Engineer: The target is a DUF1801 domain-containing protein: MNQETVYMDEFVSKLCDDKRTQFQQLYQLFKETSGYEGVLWGPSMVGFGEYHYEIDEKFEGDAPLVAFAIKKNKISLYLAPDNDERDVLLKSLGKHTVGKTCVYINQIEDIDTEVLKALIKSTMQYLKKKYQKT

The starting binder is a nanobody: QVQLQESGGGLVQAGGSLRLSCAVSGSTDLIDIMDWYRQAPGKQRELVASLLDGVLAAYADSVKGRFTITRDNAKNTVYLQMNSLKPEDTAVYYCHARSDLIDTEDGDLEYWGQGTQVTVSS

In silico complex, binder last:
């Protein structure tokens, strides 16, 4: 288990005013949409839910179902990159950049939050179907 | 533009422990993923552990439960803690850094260290 838990209140108190507002809006949106409380994973990633993944039966690890991170110059959204629905929904998200794993936005005001909610729901449904079978 | 320097290798008896360090210098703001690879004599280089954004780790099945990858952001250093070492862990261990960005003008951004030898005696 390489997940770290840090007091959320202390982390939030150290954010500057505009980043704190972005954090609060994203936290509420992710919490309400996912149904999980957020947990800090390391210095800045706020994760919602958890799953265990395996790659080619050779690699495995743990990750949140969905997450965001408020970084110095960008907001990282952790939305499973192998979910085909993600690429379709991203076309309607608004201003963003796509990496190999993450989706990046500058600020919540640049995007359609209803599309982000759909992305969160789609990601969680995909990961639960793929990894959380009983 | 990014340089990786491994250290901490050496000779250790089976069952022992070592901690490898990878000091990262240069333009680190483009680096999202840090990996450790290893290459035993006569074998292909294989991925051992991966760390996304300093927190999301994945491990090869052969080292799961024995190895831990971590990052100290203040020191820009990535560690591989290796416990319960076995002779089959003998290899040159390489630090590897890569970007999450797609299709940059400079191609895929990745960087390799020079490697550090780990030898586990029976």
């Amino acid at each position: 288990m390489n997940q770290e838990t840090v007091y959320m209140d202390e982390f939030v108190s150290k954010l500057c005013d505009d980043k704190r507002t972005q954090f609060q809006q994203l936290y509420q949106l992710f919490k309400e949409t996912s149904g999980y409380e957020g947990v800090l994973w390391g210095p800045s990633m706020v994760g919602f839910g958890e799953y265990h993944y395996e790659i080619d039966e050779k690699f495995e690890g743990d990750a949140p179902l969905v997450a965001f991170a408020i970084k110095k110059n960008k907001i990282s959204l952790y939305l499973a990159p192998d979910n085909d629905e993600r690429d379709v929904l991203l076309k309607s998200l608004g201003k963003h950049t796509v990496g190999k794993t993450c989706v990046y936005i500058n600020q919540i005001e640049d995007i359609d939050t209803e599309v982000l909610k759909a992305l969160i729901k789609s990601t969680m449904q995909y990961l639960k179907k793929k990894y959380q079978k009983t | 533009q990014v340089q990786l320097q491994e250290s901490g290798g050496g000779l250790v008896q089976a069952g022992g422990s070592l901690r490898l360090s990878c000091a990262v210098s240069g333009s680190t703001d483009l680096i999202d993923i840090m990996d450790w690879y290893r290459q035993a004599p006569g074998k292909q280089r294989e991925l051992v552990a991966s760390l996304l954004d300093g927190v999301l780790a994945a491990y090869a099945d052969s080292v799961k439960g024995r190895f831990t990858i971590t990052r100290d952001n203040a020191k820009n250093t990535v560690y591989l803690q290796m416990n319960s070492l076995k002779p089959e862990d003998t290899a040159v261990y390489y630090c590897h850094a890569r970007s999450d960005l797609i299709d940059t003008e400079d191609g895929d951004l990745e960087y390799w260290g020079q490697g550090t030898q780990v030898t586990v005696s029976s």

Where do they meet?

Analyst: Across target strands and loops. Numbering runs sequentially along each chain, without an antibody scheme. Binder CDR2 covers target Trp41, Met45, Tyr53 and Tyr78 and, with nearby framework, pairs with the target strand from Lys58 to Glu60. CDR3 holds the target loop from Gly99 to Cys102. Nothing is measured in a lab: structures and effects alike come from computed predictions.

Engineer: In what direction, if any, would Ala57→Glu/Ser99→Asp move binding?

Analyst: Downward, by prediction. In CDR2, Glu57 gains a backbone hydrogen bond to target Tyr53, while CDR3 position 99 loses its faint touch on target Lys100. Added negative charge near target Asp62 may be unfavorable, but either replacement could be responsible.

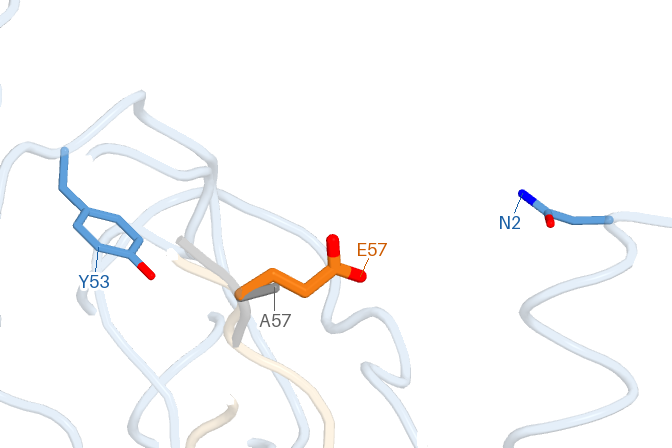
Ala57→Glu near target Tyr53, with the old side chain gray, the new one orange and target residues blue. Only one of the repeated predictions is pictured each time, with dashes for its possible hydrogen bonds; only those that persist from model to model count as bonds in the text.

Engineer: Give a verdict on Ala58→Thr/Tyr59→Leu: tighter, looser or the same?

Analyst: Predicted tighter, so this variant becomes the parent for further replacements. In CDR2, Ala58 only rests against target Tyr53; threonine, with its hydroxyl and methyl, adds a hydrogen bond there and packing against target Phe59. Position 59 keeps its backbone bond to target Glu60. The new contacts plausibly help, though neither replacement is isolated.

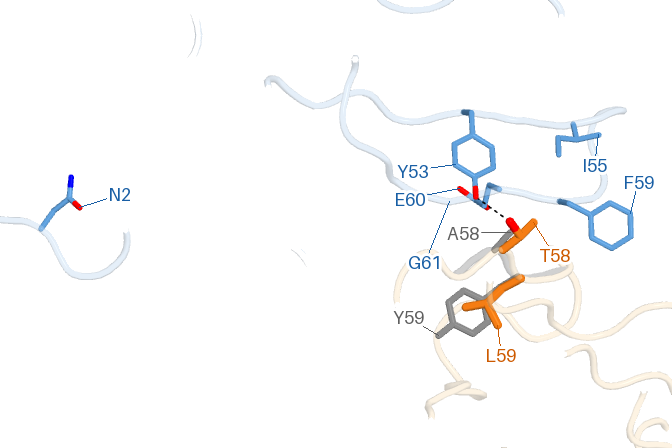
Ala58→Thr/Tyr59→Leu with target Tyr53, Phe59 and Glu60.

Engineer: What is the effect of Asp53→Phe/Asp108→Leu on binding?

Analyst: Negative, in the model. CDR2 Asp53 gives up a salt bridge to target Lys71 and a hydrogen bond to target Tyr78 for broader packing. CDR3 position 108 loses its salt bridge to target Lys100. Nonpolar contact seems a poor exchange for these charge pairs.

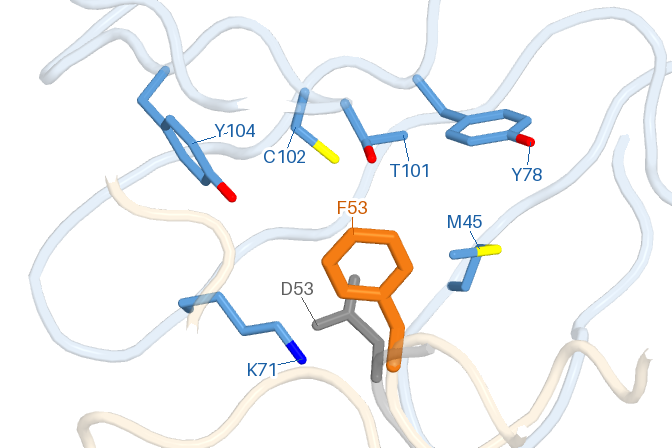
Asp53→Phe with target Met45, Lys71 and Tyr78.

Engineer: Does Leu56→Met/Asp100→Glu weaken or strengthen the association?

Analyst: It is predicted to weaken it greatly, leaving no reliable placement. In the parent, CDR2 Leu56 lies against target Trp41, Met45 and Ala63, while CDR3 Asp100 hydrogen-bonds to the target loop's backbone and to target Thr101 and Tyr104. Glutamate keeps the charge but may reach too far.

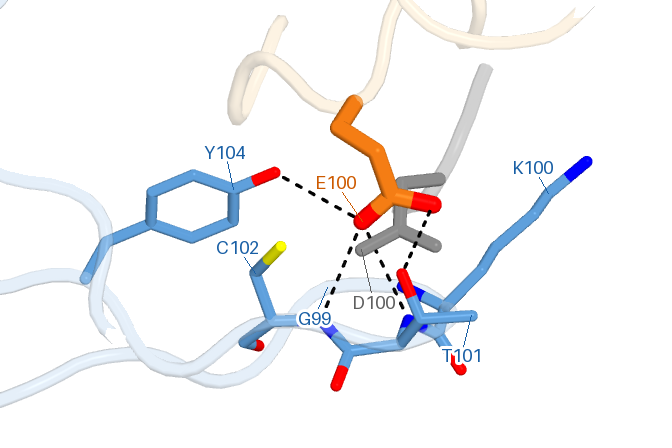
Asp100→Glu with target Lys100, Thr101 and Tyr104.

Engineer: Choose a label for Asp100→Thr/Asp108→Glu: beneficial, detrimental or neutral.

Analyst: Highly detrimental, as computed, with the binder's position too uncertain to read contacts. Glu108 retains the charge that pairs with target Lys100, whereas threonine lacks the carboxylate that probably organizes binder Asp100's hydrogen bonds.

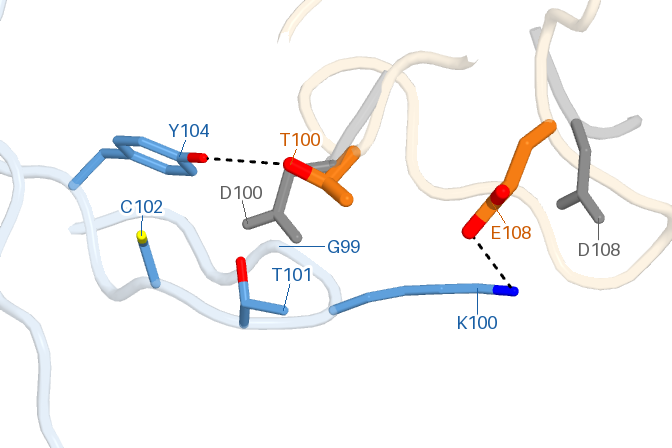
Asp100→Thr/Asp108→Glu with target Gly99 through Cys102.

Engineer: Would you expect Leu52→Tyr/Ser99→Glu to loosen the binder's hold?

Analyst: Yes, I would expect a much looser hold, and no dependable arrangement emerges. CDR2 Leu52 sits against target Tyr78, where a larger ring might crowd. Binder Ser99 only grazes target Lys100, and its replacement's share is unclear.

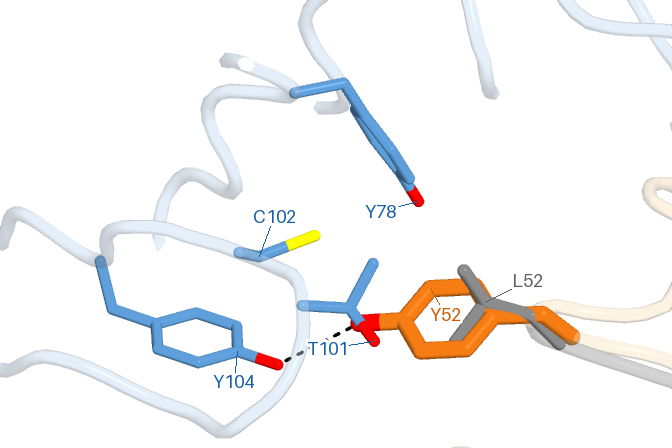
Leu52→Tyr with target Tyr78, Thr101 and Tyr104.

Engineer: Which way, if any, would Val55→Leu/Ile102→Gln move binding?

Analyst: Sharply downward, in the prediction. CDR2 Leu55 keeps valine's contacts with target Trp41, Gly42 and Met45 and adds Pro43. CDR3 position 102 moves from target Gly99 to Lys100. These modest changes do not explain so large a drop.

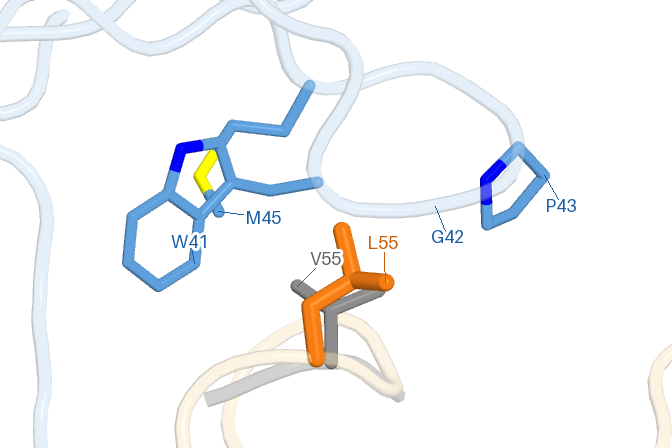
Val55→Leu with target Trp41, Gly42, Pro43 and Met45.

Engineer: Is binding tighter, looser or the same with Leu52→Gln/Asp100→Tyr?

Analyst: Predicted far looser, with no trustworthy docking. Glutamine puts a polar group where leucine meets target Tyr78, and tyrosine is probably too bulky to copy aspartate's bonds to the target loop.

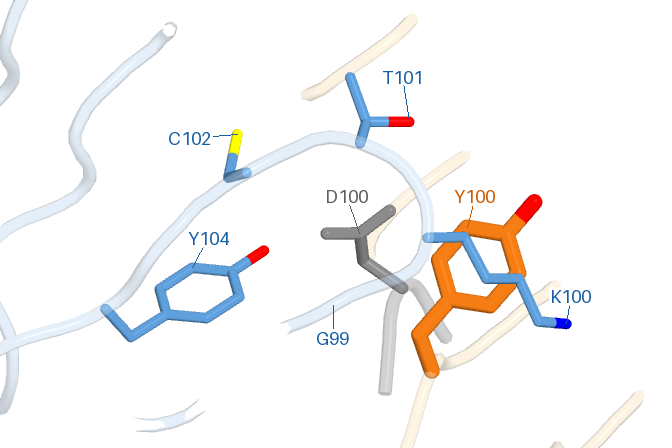
Asp100→Tyr, laid onto the parent's pose, with target Lys100, Thr101 and Tyr104.

Engineer: What effect does Leu52→Met/Leu56→Asn have?

Analyst: A strongly negative predicted one, and the model cannot settle the binder's position. Methionine offers target Tyr78 a more flexible partner, while polar asparagine probably suits target Trp41 and Met45 less than leucine does.

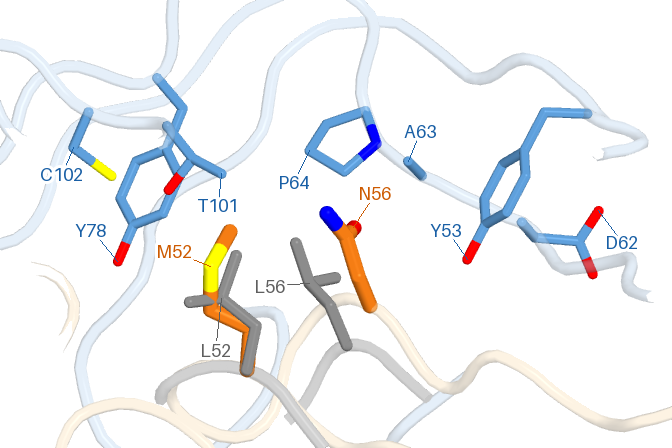
Leu52→Met/Leu56→Asn with target Ala63, Pro64 and Tyr78.

Engineer: Does Leu59→Ile/Asp108→Glu weaken or strengthen the association?

Analyst: It strengthens the modelled association, and this variant becomes the parent. Position 59 keeps its backbone bond to target Glu60, and 108 its salt bridge to target Lys100, while binder Val55 loses contact with target Gly42. Isoleucine may favor the strand shape and glutamate may reach more comfortably, but the contacts do not explain the gain. Glu108's presence here does suggest Thr100 was the trouble in their earlier pairing.

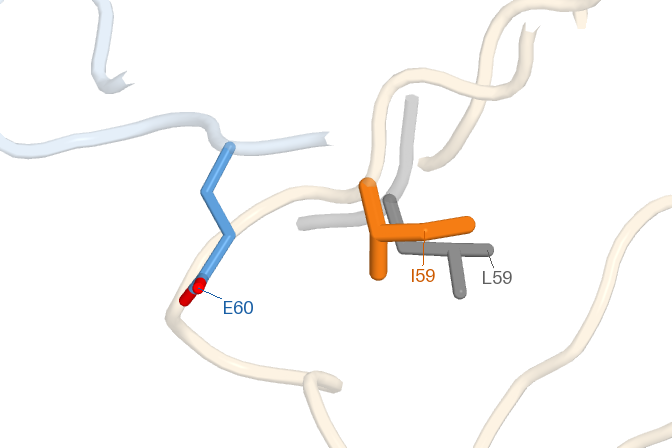
Leu59→Ile with target Glu60.

Engineer: Is Leu56→Arg/Ile102→Leu beneficial, detrimental or neutral?

Analyst: Very detrimental, by prediction, with no credible geometry. Arginine brings charge to the nonpolar patch at target Trp41 and Met45, and leucine changes the branching that fits against target Gly99 and Lys100. Either could cost.

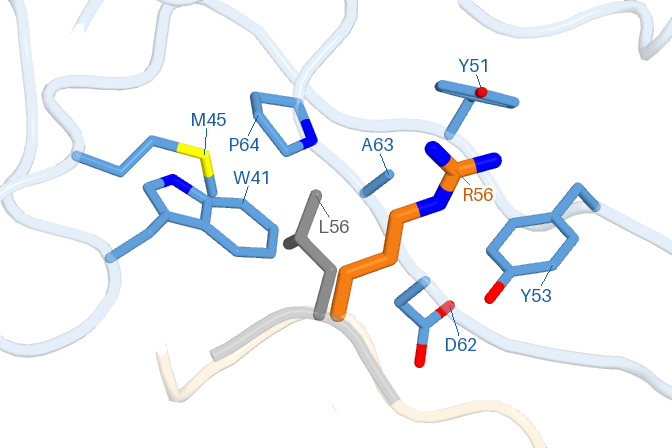
Leu56→Arg with target Trp41, Met45 and Ala63.

Engineer: Would you expect Thr58→Asn/Ile102→Val to loosen the hold?

Analyst: Yes, the computed hold is far looser. Asn58 keeps target Phe59 but loses target Tyr53, and the smaller Val102 loses target Gly99. Binder Leu56 also leaves target Trp41 and Met45. A new salt bridge from CDR1 Asp32 to target Lys71 apparently cannot compensate.

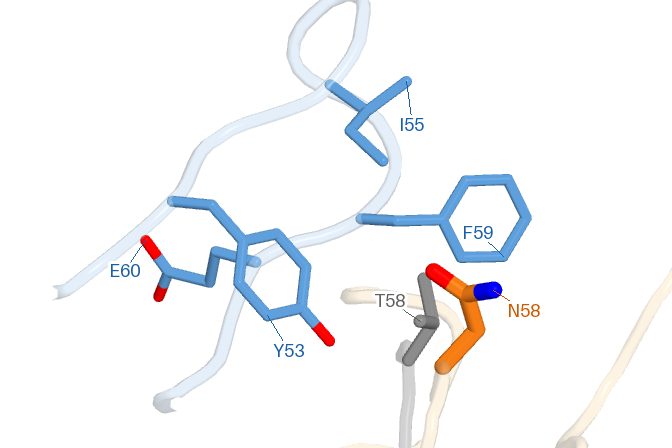
Thr58→Asn with target Tyr53 and Phe59.

Engineer: In what direction, if any, would Val55→Ile/Thr58→Leu move binding?

Analyst: Steeply downward, as modelled. Ile55 adds contact with target Gly42 and Pro43. Leu58 still meets target Tyr53 and Phe59 but lacks threonine's hydrogen bond. That missing bond, or extra bulk at either position, may account for it.

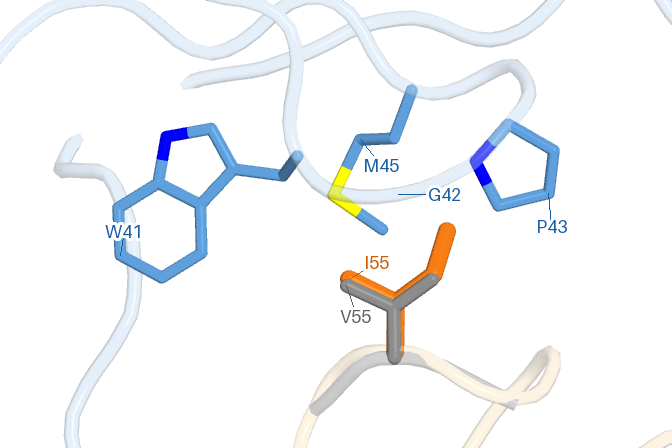
Val55→Ile with target Trp41, Gly42, Pro43 and Met45.

Engineer: What is the verdict on Leu56→Arg/Ile59→Val?

Analyst: Much looser predicted binding, with placement unresolved. Binder position 59 meets target Glu60 through its backbone, which valine retains, so arginine at the nonpolar patch is the likelier cause, though unproven.

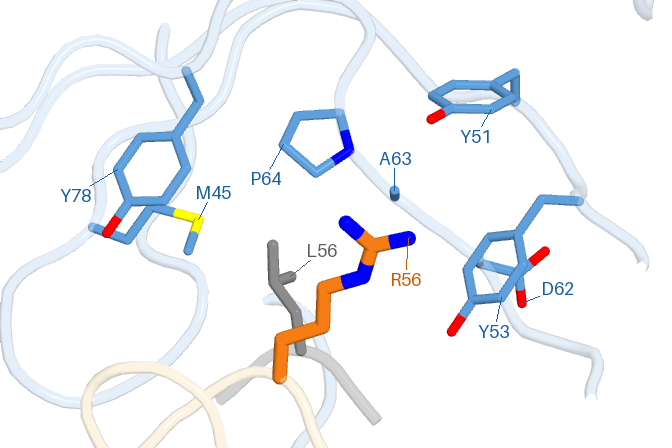
Leu56→Arg with target Met45, Asp62 and Ala63.

Engineer: What is the effect of Ser99→Ile/Asp100→Leu?

Analyst: Strongly negative in the prediction, which offers no firm binding mode. Both CDR3 side chains turn nonpolar. Leucine resembles aspartate in shape, but its side chain cannot accept the hydrogen bonds the target loop seems to require.

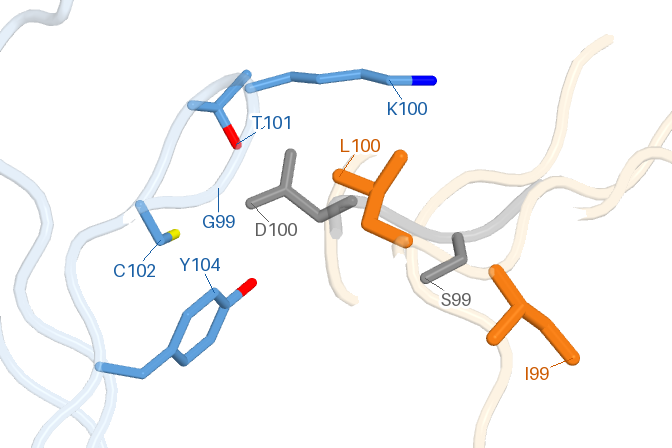
Ser99→Ile/Asp100→Leu, laid onto the parent's pose, with target Gly99 through Cys102.

Engineer: Does Thr58→Gly/Glu108→Arg weaken or strengthen the association?

Analyst: It weakens the computed association severely. Glycine only brushes target Tyr53 and Phe59, and arginine, now sharing target Lys100's charge, loses that salt bridge. The binder shifts, and its Leu56 comes off target Trp41 and Met45.

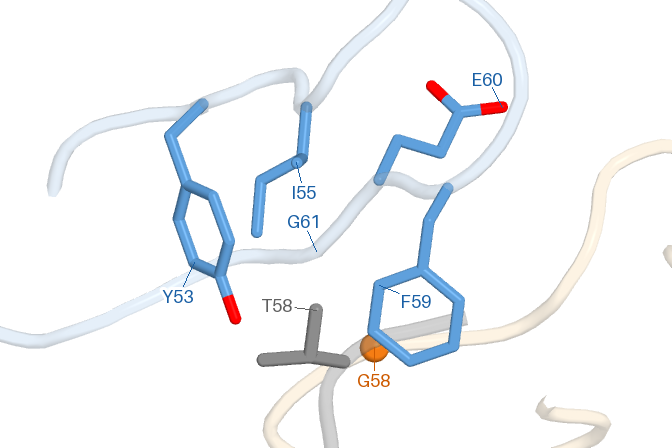
Thr58→Gly with target Tyr53, Phe59 and Glu60.

Engineer: Which label fits Val55→Tyr/Leu56→Ser: beneficial, detrimental or neutral?

Analyst: Heavily detrimental, by prediction. Tyr55 reaches target Met45, Ala63 and Pro64, while Ser56 merely skims target Asp62. Neither now covers target Trp41, suggesting that one large ring cannot substitute for the aliphatic pair.

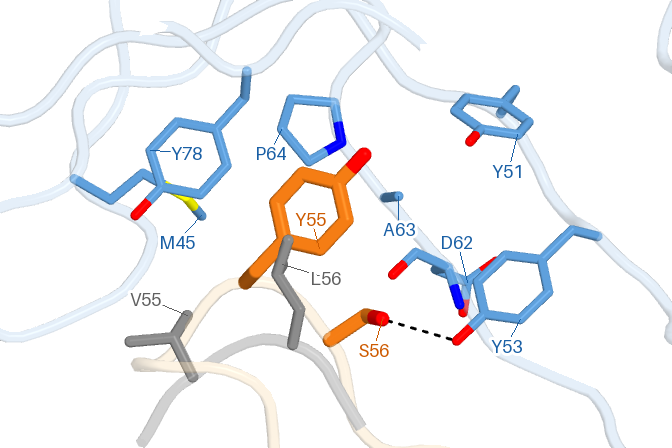
Val55→Tyr/Leu56→Ser with target Met45, Asp62, Ala63 and Pro64.

Engineer: Would you expect Thr58→Ala/Glu108→Asp to loosen the hold?

Analyst: Yes, the predicted hold loosens greatly. Both restore starting residues. Ala58 loses target Tyr53, the shorter Asp108 scarcely reaches target Lys100, and binder Leu56 loses its packing. Leu56 also slips with Asn58 and Gly58, so Thr58 may help seat CDR2.

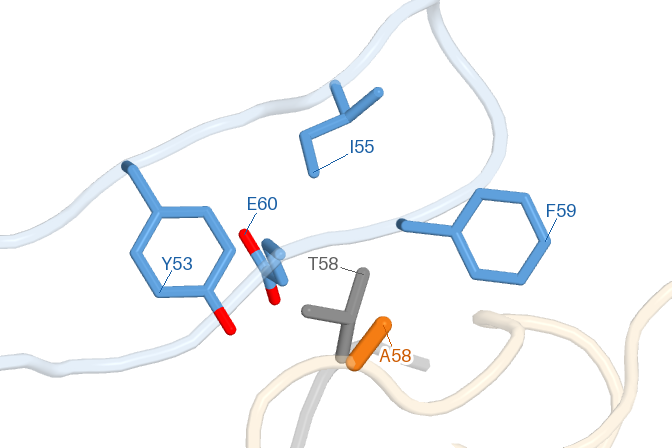
Thr58→Ala with target Tyr53 and Phe59.

Engineer: Which design comes out best overall?

Analyst: The one carrying Ala58→Thr/Tyr59→Ile/Asp108→Glu. It is predicted to be far better than the start, though its interface is modelled with only moderate confidence.

Its sequence is: QVQLQESGGGLVQAGGSLRLSCAVSGSTDLIDIMDWYRQAPGKQRELVASLLDGVLATIADSVKGRFTITRDNAKNTVYLQMNSLKPEDTAVYYCHARSDLIDTEDGELEYWGQGTQVTVSS

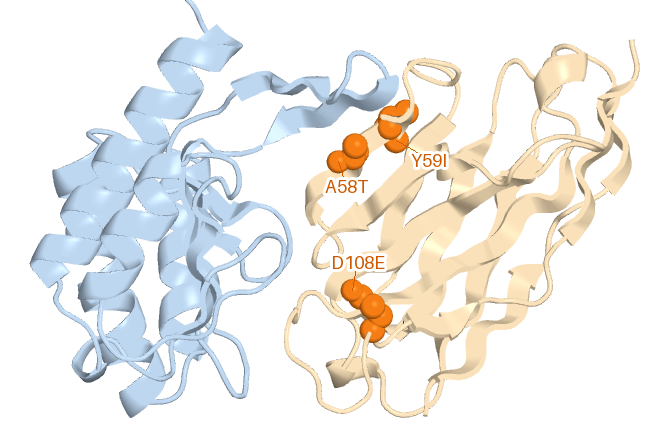
The final complex, target pale blue and binder pale orange, with side chains that differ from the start as orange spheres.

Engineer: What does this target want from a binder?

Analyst: Replacements come in pairs, so individual preferences are inferred. In CDR2, the predictions favor aliphatic Val55 and Leu56 against target Trp41 and Met45, Leu52 near target Tyr78, and Thr58, which both packs against and hydrogen-bonds to target Tyr53. Binder Ile59 and Asp61 pair with the target strand through their backbones, supported by framework Leu47 and Ala60 on target Phe59 and framework Lys64 on target Glu60.

They also favor acids facing the target's lysines: binder Asp53 at Lys71, Glu108 at Lys100 and Asp32 at Lys74. In CDR3, short, charged Asp100 appears to anchor the target loop, with binder Ile102 packed alongside.

The predictions disfavor replacing binder Asp100, even with glutamate, putting polar or charged residues at 56, enlarging 55, giving up threonine at 58 or removing the acid at 108. Extra contact alone does not reliably improve predicted binding.